Designing a helical minibinder against SsrA-binding protein

The target is SsrA-binding protein, which works with tmRNA to rescue stalled bacterial ribosomes.

Target sequence: MTFRLIAENRKARFNYEIIEKIEAGIVLQGTEVKSIRAGKMTLADSYAVVNREELYWLNGQIAHYEHGNIHNHEPFRSRKLLLRHKEISRLIGLVKEKGLSIIPLRAYWKGSKVKLELGIAKGKKLYDKRATTKERDWQREKQRILKTNH

The site spans a set of strands bearing aromatic and aliphatic side chains, the loops around them, and the long C-terminal helix. The starting binder has 93 residues and meets this surface with three helices.

Starting sequence: GKEEELEELRKEIKKLLKRLAKLFKKKEKEKKGEDKKKLEIEFSAVQREIKKLRKKYIKLLSEISGDLEESKRITSQEFERFANKFFREADKQ

In silico complex, binder last:
Amino acid sequence: MTFRLIAENRKARFNYEIIEKIEAGIVLQGTEVKSIRAGKMTLADSYAVVNREELYWLNGQIAHYEHGNIHNHEPFRSRKLLLRHKEISRLIGLVKEKGLSIIPLRAYWKGSKVKLELGIAKGKKLYDKRATTKERDWQREKQRILKTNH
Amino acid sequence: GKEEELEELRKEIKKLLKRLAKLFKKKEKEKKGEDKKKLEIEFSAVQREIKKLRKKYIKLLSEISGDLEESKRITSQEFERFANKFFREADKQ
């Protein structure tokens, strides 16, 4: 079975420390599959959320299929990710207990199916620096931003 | 000041993320095809508005910090964490 890359989230490893990778399927509509064949899938700034013991890909873009009619998909629609139940349960625990993020890294064809490689990720650490008053204010604001996410 | 504008944008994005989570819950419960489609359209519209406001937030944060790439990184982490929080809260209701 061969793999063919569709899209890559190149910024992810600059933004996150990737602790673990896991493969998921994606529930897609027919027009979405057609757009993906035309190379119109974007992973940047997207992420996964947990809802009702399931995992969903949010803020991912699959452009309109050019020849689609009134049944074309919404480009930023939420899409259910397909994982084994055991895998989902483990990921839910990691998100809840460790504050880890689930970030798409790559999308690819695996045979006739689209797969998404997910990274279980932690935001990268910042080194504290001695700084001017402006830099200290910025470091304080960064700490405030990061704390309010919890 | 710019700090006040940043805080107002943050509050607005948080409101939209909370709305997004509520729309998701409604959409998952809806069984009728046309009503579900309408909710999906609204969900996508809210996501587009969030994206627009995120761009403004990043621009403003980068003007304060002098570091565009760091501003993008922090913004992504912050709002991904808010999204997960609000989706968990909506799930509990």

Every structure and outcome here is computed rather than measured, with binding predicted from a model's view of the interface. Each mutant is made from, and compared with, the best design so far, which we call the working design. All swaps are in the binder.

1. E40L+F43H leaves the binder with weaker predicted binding. In helix 2 of the working design, E40 lies against target E74 and R77 and hydrogen bonds to the backbone of target S78, while F43 rests on target L58 and S78. Leucine cannot make that hydrogen bond, and histidine is smaller and more polar than phenylalanine. Either loss could matter, but the mutant has no reliable placement to inspect, and we keep the starting design.

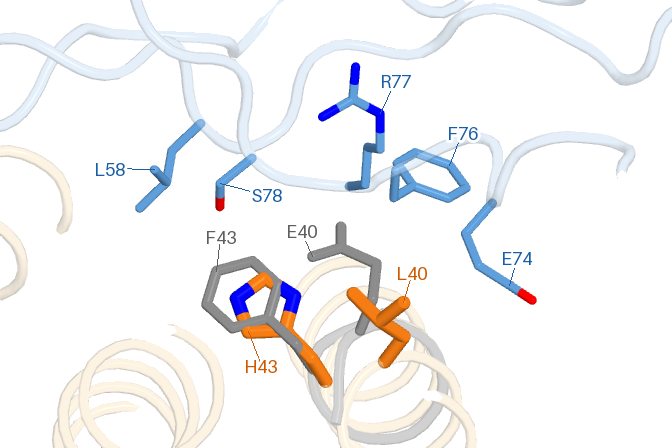
Binder swaps E40L and F43H near target L58, E74, R77 and S78, with old side chains gray, new ones orange and target residues blue. The close-ups each come from a single predicted structure, whose polar contacts are dashed; some don't hold up in repeat predictions, and the text doesn't count them.

2. What F24W+D91F does to predicted binding is weaken it greatly. Binder F24, in helix 1, nestles against target N51, Y56 and S78. Binder D91, in helix 3, touches target N51 and engages target R52 through a salt bridge and a backbone hydrogen bond. Tryptophan may be too bulky for the first site, and phenylalanine can supply neither polar interaction at the second. With the mutant's position on the target uncertain, both explanations remain inferences.

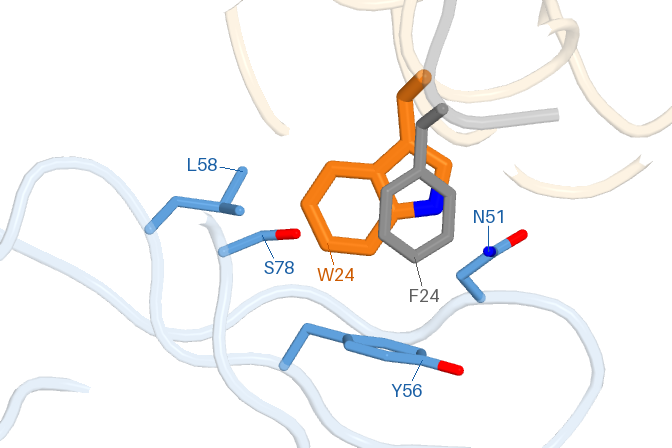
Binder swap F24W beside target N51, Y56, L58 and S78.

3. For this binder, F24Y+R54K is predicted to hinder binding severely. Tyrosine adds a hydroxyl to the ring that sits against target N51, Y56 and S78. Lysine keeps the charge of helix 2's R54, which pairs with target D45, but gives up some reach and the forked guanidinium group. No dependable complex emerges, so we cannot tell which swap is responsible. Even conservative chemistry can evidently be costly here.

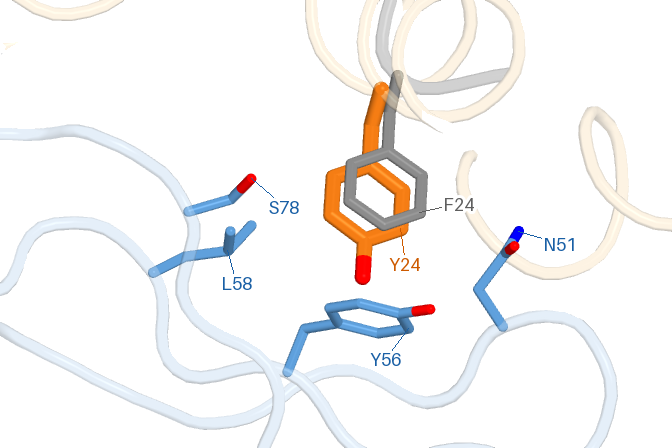
Binder swap F24Y overlaid on the working design's pose, with target N51, Y56, L58 and S78.

4. Mutant R10Y+D91N, modelled against the target, shows essentially no change in affinity. Binder R10, in helix 1, only grazes target I145, and tyrosine finds no lasting partner. Binder N91 trades the aspartate's interactions with target R52 for a hydrogen bond to target N51. The binder also moves, and helix 2 loses some packing against target E74 and R77. The salt bridge at binder position 91 seems dispensable, at least in this pairing, but neither swap is kept.

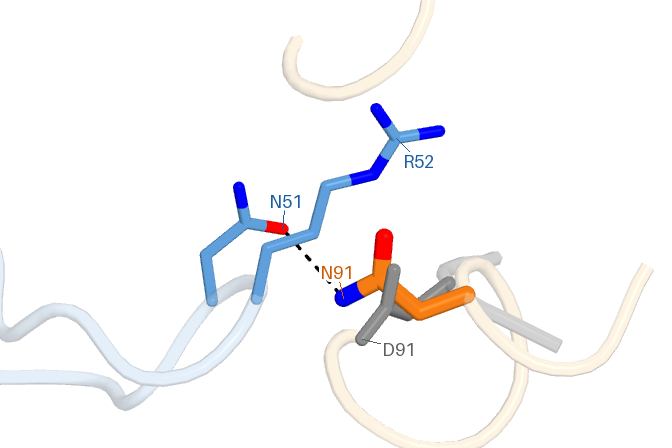
Binder swap D91N next to target N51 and R52.

5. Y57F+I74P leaves a far weaker binder in the prediction. Binder Y57, in helix 2, has only a glancing contact with target I145, whereas binder I74, in helix 3, leans on target W138. Proline removes the branched hydrophobic side chain and a backbone amide hydrogen, so it could disturb both packing and helix. That makes it the likelier culprit, though the lost tyrosine hydroxyl is not tested separately and the mutant cannot be placed with confidence.

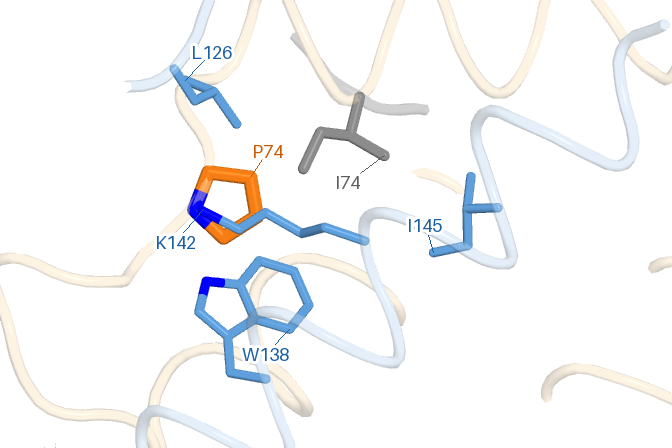
Binder swap I74P overlaid on the working design's pose, with target L126, W138, K142 and I145.

6. The computed effect of R81N+D91W is to weaken binding sharply. Binder R81, in helix 3, merely brushes target G99, while D91 makes its polar contacts with target R52. The mutant yields no trustworthy pose. Both aromatic replacements at binder position 91 have now accompanied large losses, where asparagine was tolerated. This suggests a preference for a modest polar side chain, although each aromatic came with a second swap.

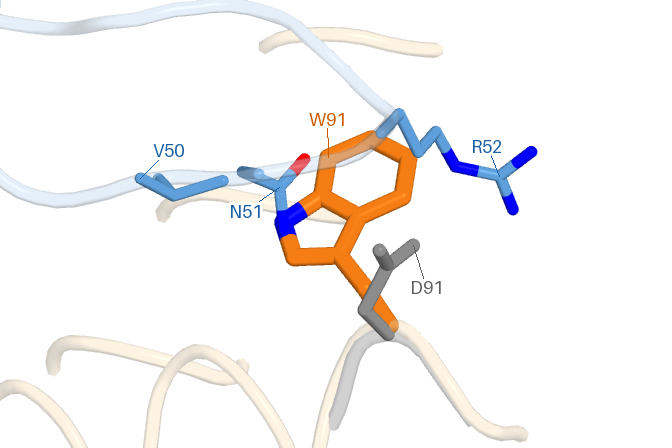
Binder swap D91W overlaid on the working design's pose, with target V50, N51 and R52.

7. In this binder, R54L+I64D is expected to hinder binding. Leucine cannot form the salt bridge that binder R54 makes with target D45. Binder I64, later in helix 2, has no persistent target contact, but aspartate is a poor helix former and could affect the binder's own fold. The bound arrangement is too uncertain to distinguish these possibilities.

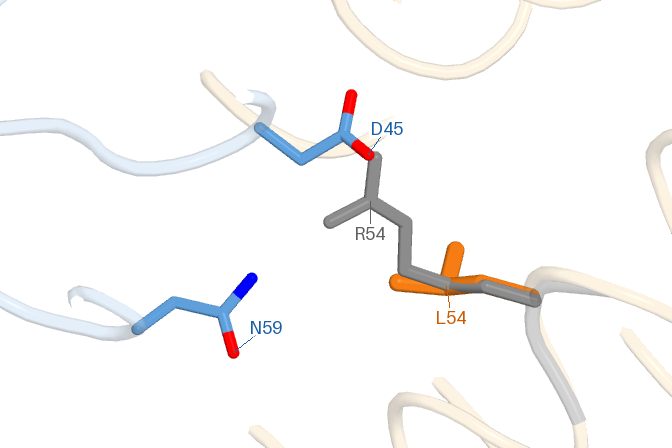
Binder swap R54L overlaid on the working design's pose, with target D45 and N59.

8. Mutant K37N+E78W shows a loss in predicted affinity. Binder K37, in helix 2, skims target I70 and N72, and binder E78, in helix 3, lies against target I145. Tryptophan might seem a natural partner for isoleucine, but its rigid ring needs much more room than glutamate's flexible chain. Without a credible pose that is only a guess, and the lost lysine may contribute. The starting sequence remains the working design.

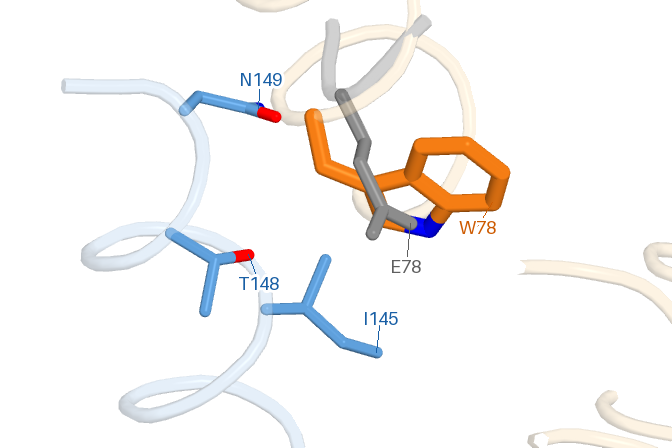
Binder swap E78W overlaid on the working design's pose, with target I145, T148 and N149.

9. I64A leaves the binder about equally good in the prediction. The isoleucine has no settled target contact, and the alanine makes only a faint one with target W138. Elsewhere, binder Q47 stops packing against target F76. A large side chain at binder position 64 appears unnecessary in this background, but the swap offers no advantage and is not carried forward.

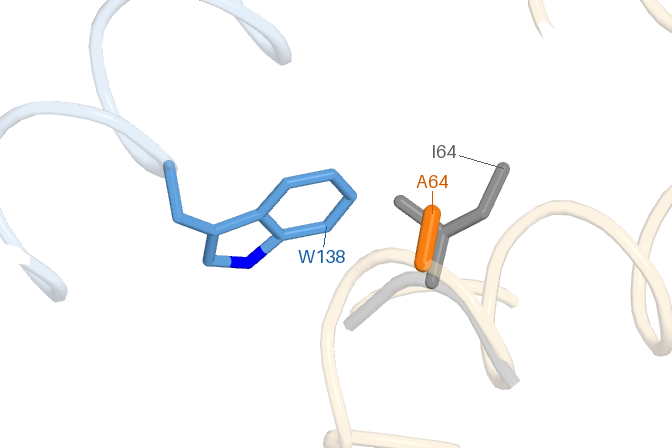
Binder swap I64A near target W138.

10. What E80P does to predicted binding is strengthen it greatly. Binder E80, in helix 3, rests on target Y47 and hydrogen bonds to target S101. Proline gives up that bond and keeps the tyrosine contact. Nearby, binder S76 gains packing and a hydrogen bond with target N15, and farther off, binder R54 gains packing with target D45. Binder K29 no longer sits close to the like charge of target R52, though binder D91 loses its salt bridge to that residue. Proline rings often sit well on aromatic faces, and this one may also adjust the helix to fit the target better. The mutant becomes the working design.

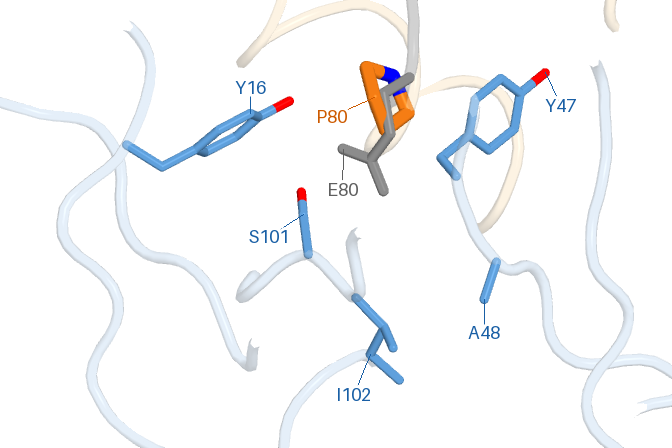
Binder swap E80P among target Y16, Y47, A48 and S101.

11. For the new working design, L20I+D91E helps predicted binding. In helix 1, binder L20 lightly touches target Y47 and L58, and isoleucine retains only the latter contact. Binder E91 keeps the packing against target N51 and the hydrogen bond to the backbone of target R52, but no longer packs against that arginine. Binder E28 now hydrogen bonds to target N51 and forms a salt bridge with target R52. Meanwhile, binder Q47 exchanges its hydrogen bonds to the backbone of target N59 and F76 for packing against N59. The longer acid may let this polar patch rearrange favorably, but neither swap can be credited alone. Both are kept.

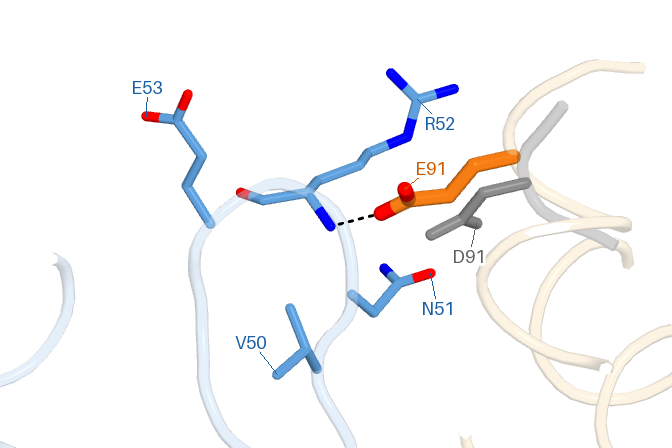
Binder swap D91E alongside target V50, N51, R52 and E53.

12. Mutant I20V+S44W, set against the target, shows a large loss in computed affinity. Valine preserves the marginal contact with target L58. Binder S44, in helix 2, sits against target E74 and in the working design also hydrogen bonds to the backbone of target F76. Tryptophan keeps only the packing. The binder shifts, its E28 loses the links to target N51 and R52, and its E40 comes away from target E74, although its I74 picks up target L126. Too much bulk against the target loop is a plausible cause. Neither swap is kept.

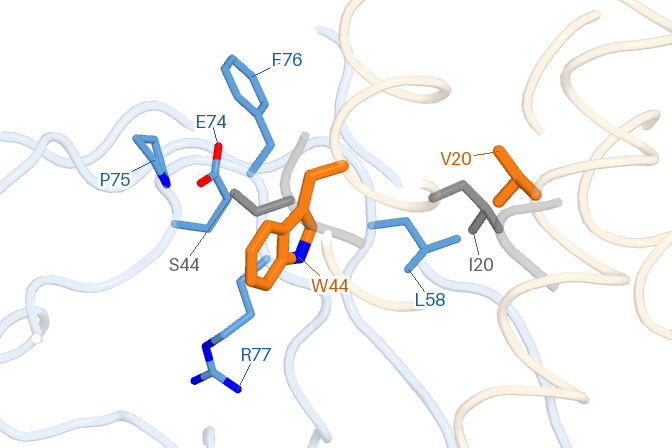
Binder swaps I20V and S44W with target L58, E74, P75, F76 and R77.

13. F43L+A83E leaves the binder with much weaker predicted affinity. Binder F43 covers target L58 and S78, whereas leucine hardly reaches S78. In helix 3, glutamate retains the contact of binder A83 with target Y47 and adds a hydrogen bond to it. Yet the pose changes: binder Q47 loses its packing against target N59 and F76, and binder K29 again approaches target R52. The new hydrogen bond evidently does not compensate, whether the trouble is the missing ring, a larger charged residue beside the tyrosine, or both. The working design stays as it is.

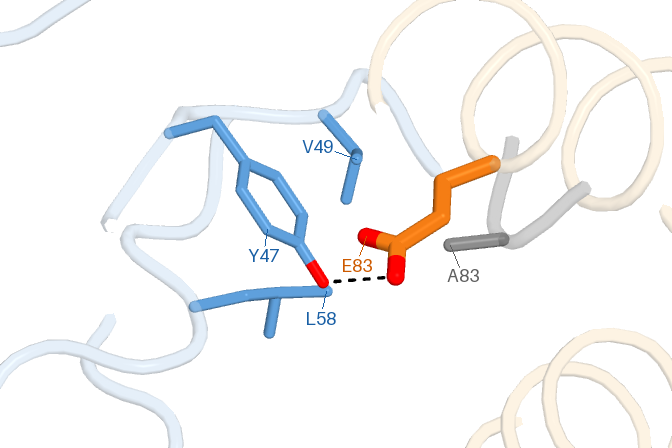
Binder swap A83E facing target Y47, V49 and L58.

14. The predicted effect of S44M is to weaken binding. Methionine still touches target E74 but cannot reproduce serine's hydrogen bond to the backbone of target F76. As in the tryptophan mutant, binder E28 loses its bonds to target N51 and R52, and binder E40 loses target E74. Because this swap comes alone, it is better evidence that binder position 44 favors something small and polar. Serine stays.

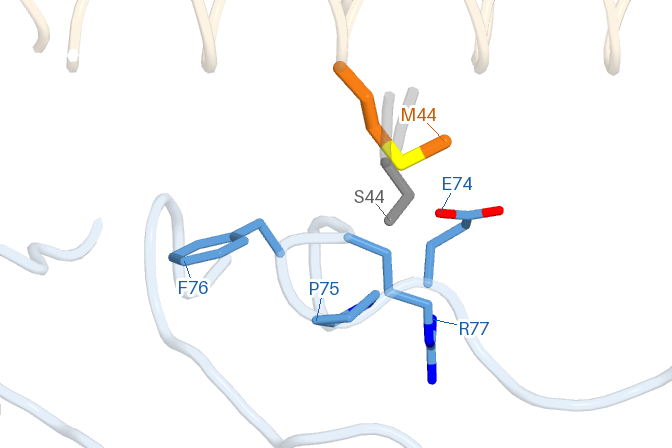
Binder swap S44M beside target E74, P75, F76 and R77.

15. For this binder, L17F+K72R is predicted to help binding. In helix 1, phenylalanine only brushes target Y47, as leucine did. In helix 3, binder K72 has a slight contact with target N15, while arginine lies near target K11, which ought to be repulsive. Binder R10 gains packing against target I145, and binder E28 loses its salt bridge with target R52. These contacts do not readily explain the improvement. Both swaps are carried forward.

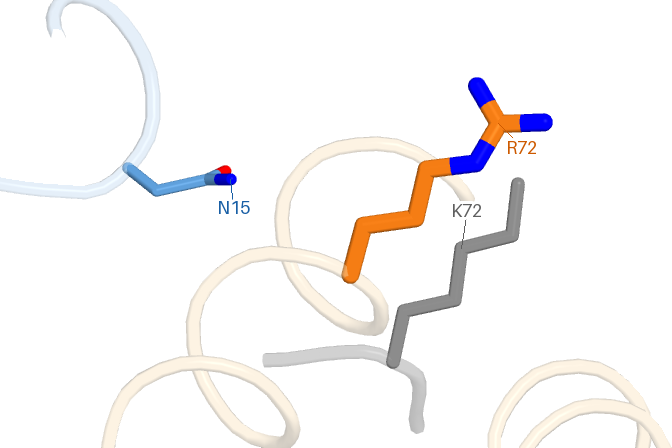
Binder swap K72R near target N15.

The best design overall is the starting binder with L17F+L20I+K72R+E80P+D91E. Its predicted binding is far better than at the start, and its interface is modelled with confidence.

Final sequence: GKEEELEELRKEIKKLFKRIAKLFKKKEKEKKGEDKKKLEIEFSAVQREIKKLRKKYIKLLSEISGDLEESRRITSQEFPRFANKFFREAEKQ

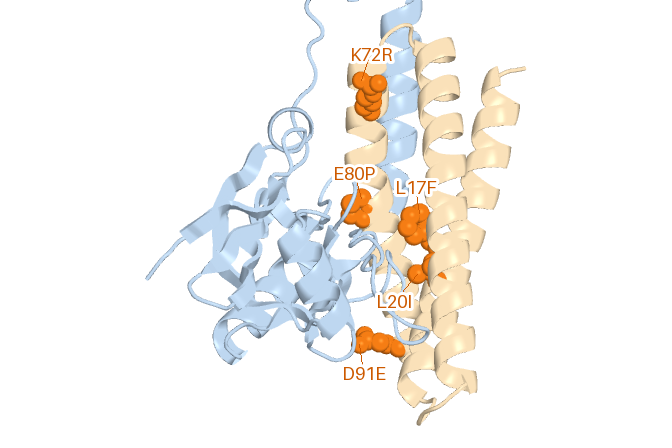
The whole final complex, with the target pale blue, the binder pale orange and the side chains that differ from the start as orange spheres.

The predictions favor a binder that covers the target's strands with closely fitted nonpolar side chains. Compact P80 and A83 sit on target Y47, F87 on target V49 and L58, F43 on target L58 and S78, and F24 on target N51, Y56 and S78. Proline at binder position 80 is the one gain traced to a single swap. That preference appears local, since binder position 74, against target W138 and K142, seems better served by isoleucine.

Around this core, the predictions favor polar residues matched to their neighbors: a small serine at binder position 44 against the target loop carrying E74 and F76, arginine at 54 for target D45, serine at 76 for target N15, and an acid or amide at 91 beside target N51 and R52. Binder E7 and E70 add salt bridges to R144 and K142 on the target's C-terminal helix, while binder R10 and E78 lie against target I145.

The clearest thing to avoid is bulk at binder position 44. On the weaker evidence of paired swaps, the predictions also discourage aromatics at binder positions 78 and 91, enlarging F24 or A83, and replacing F43 or R54, even with close chemical relatives.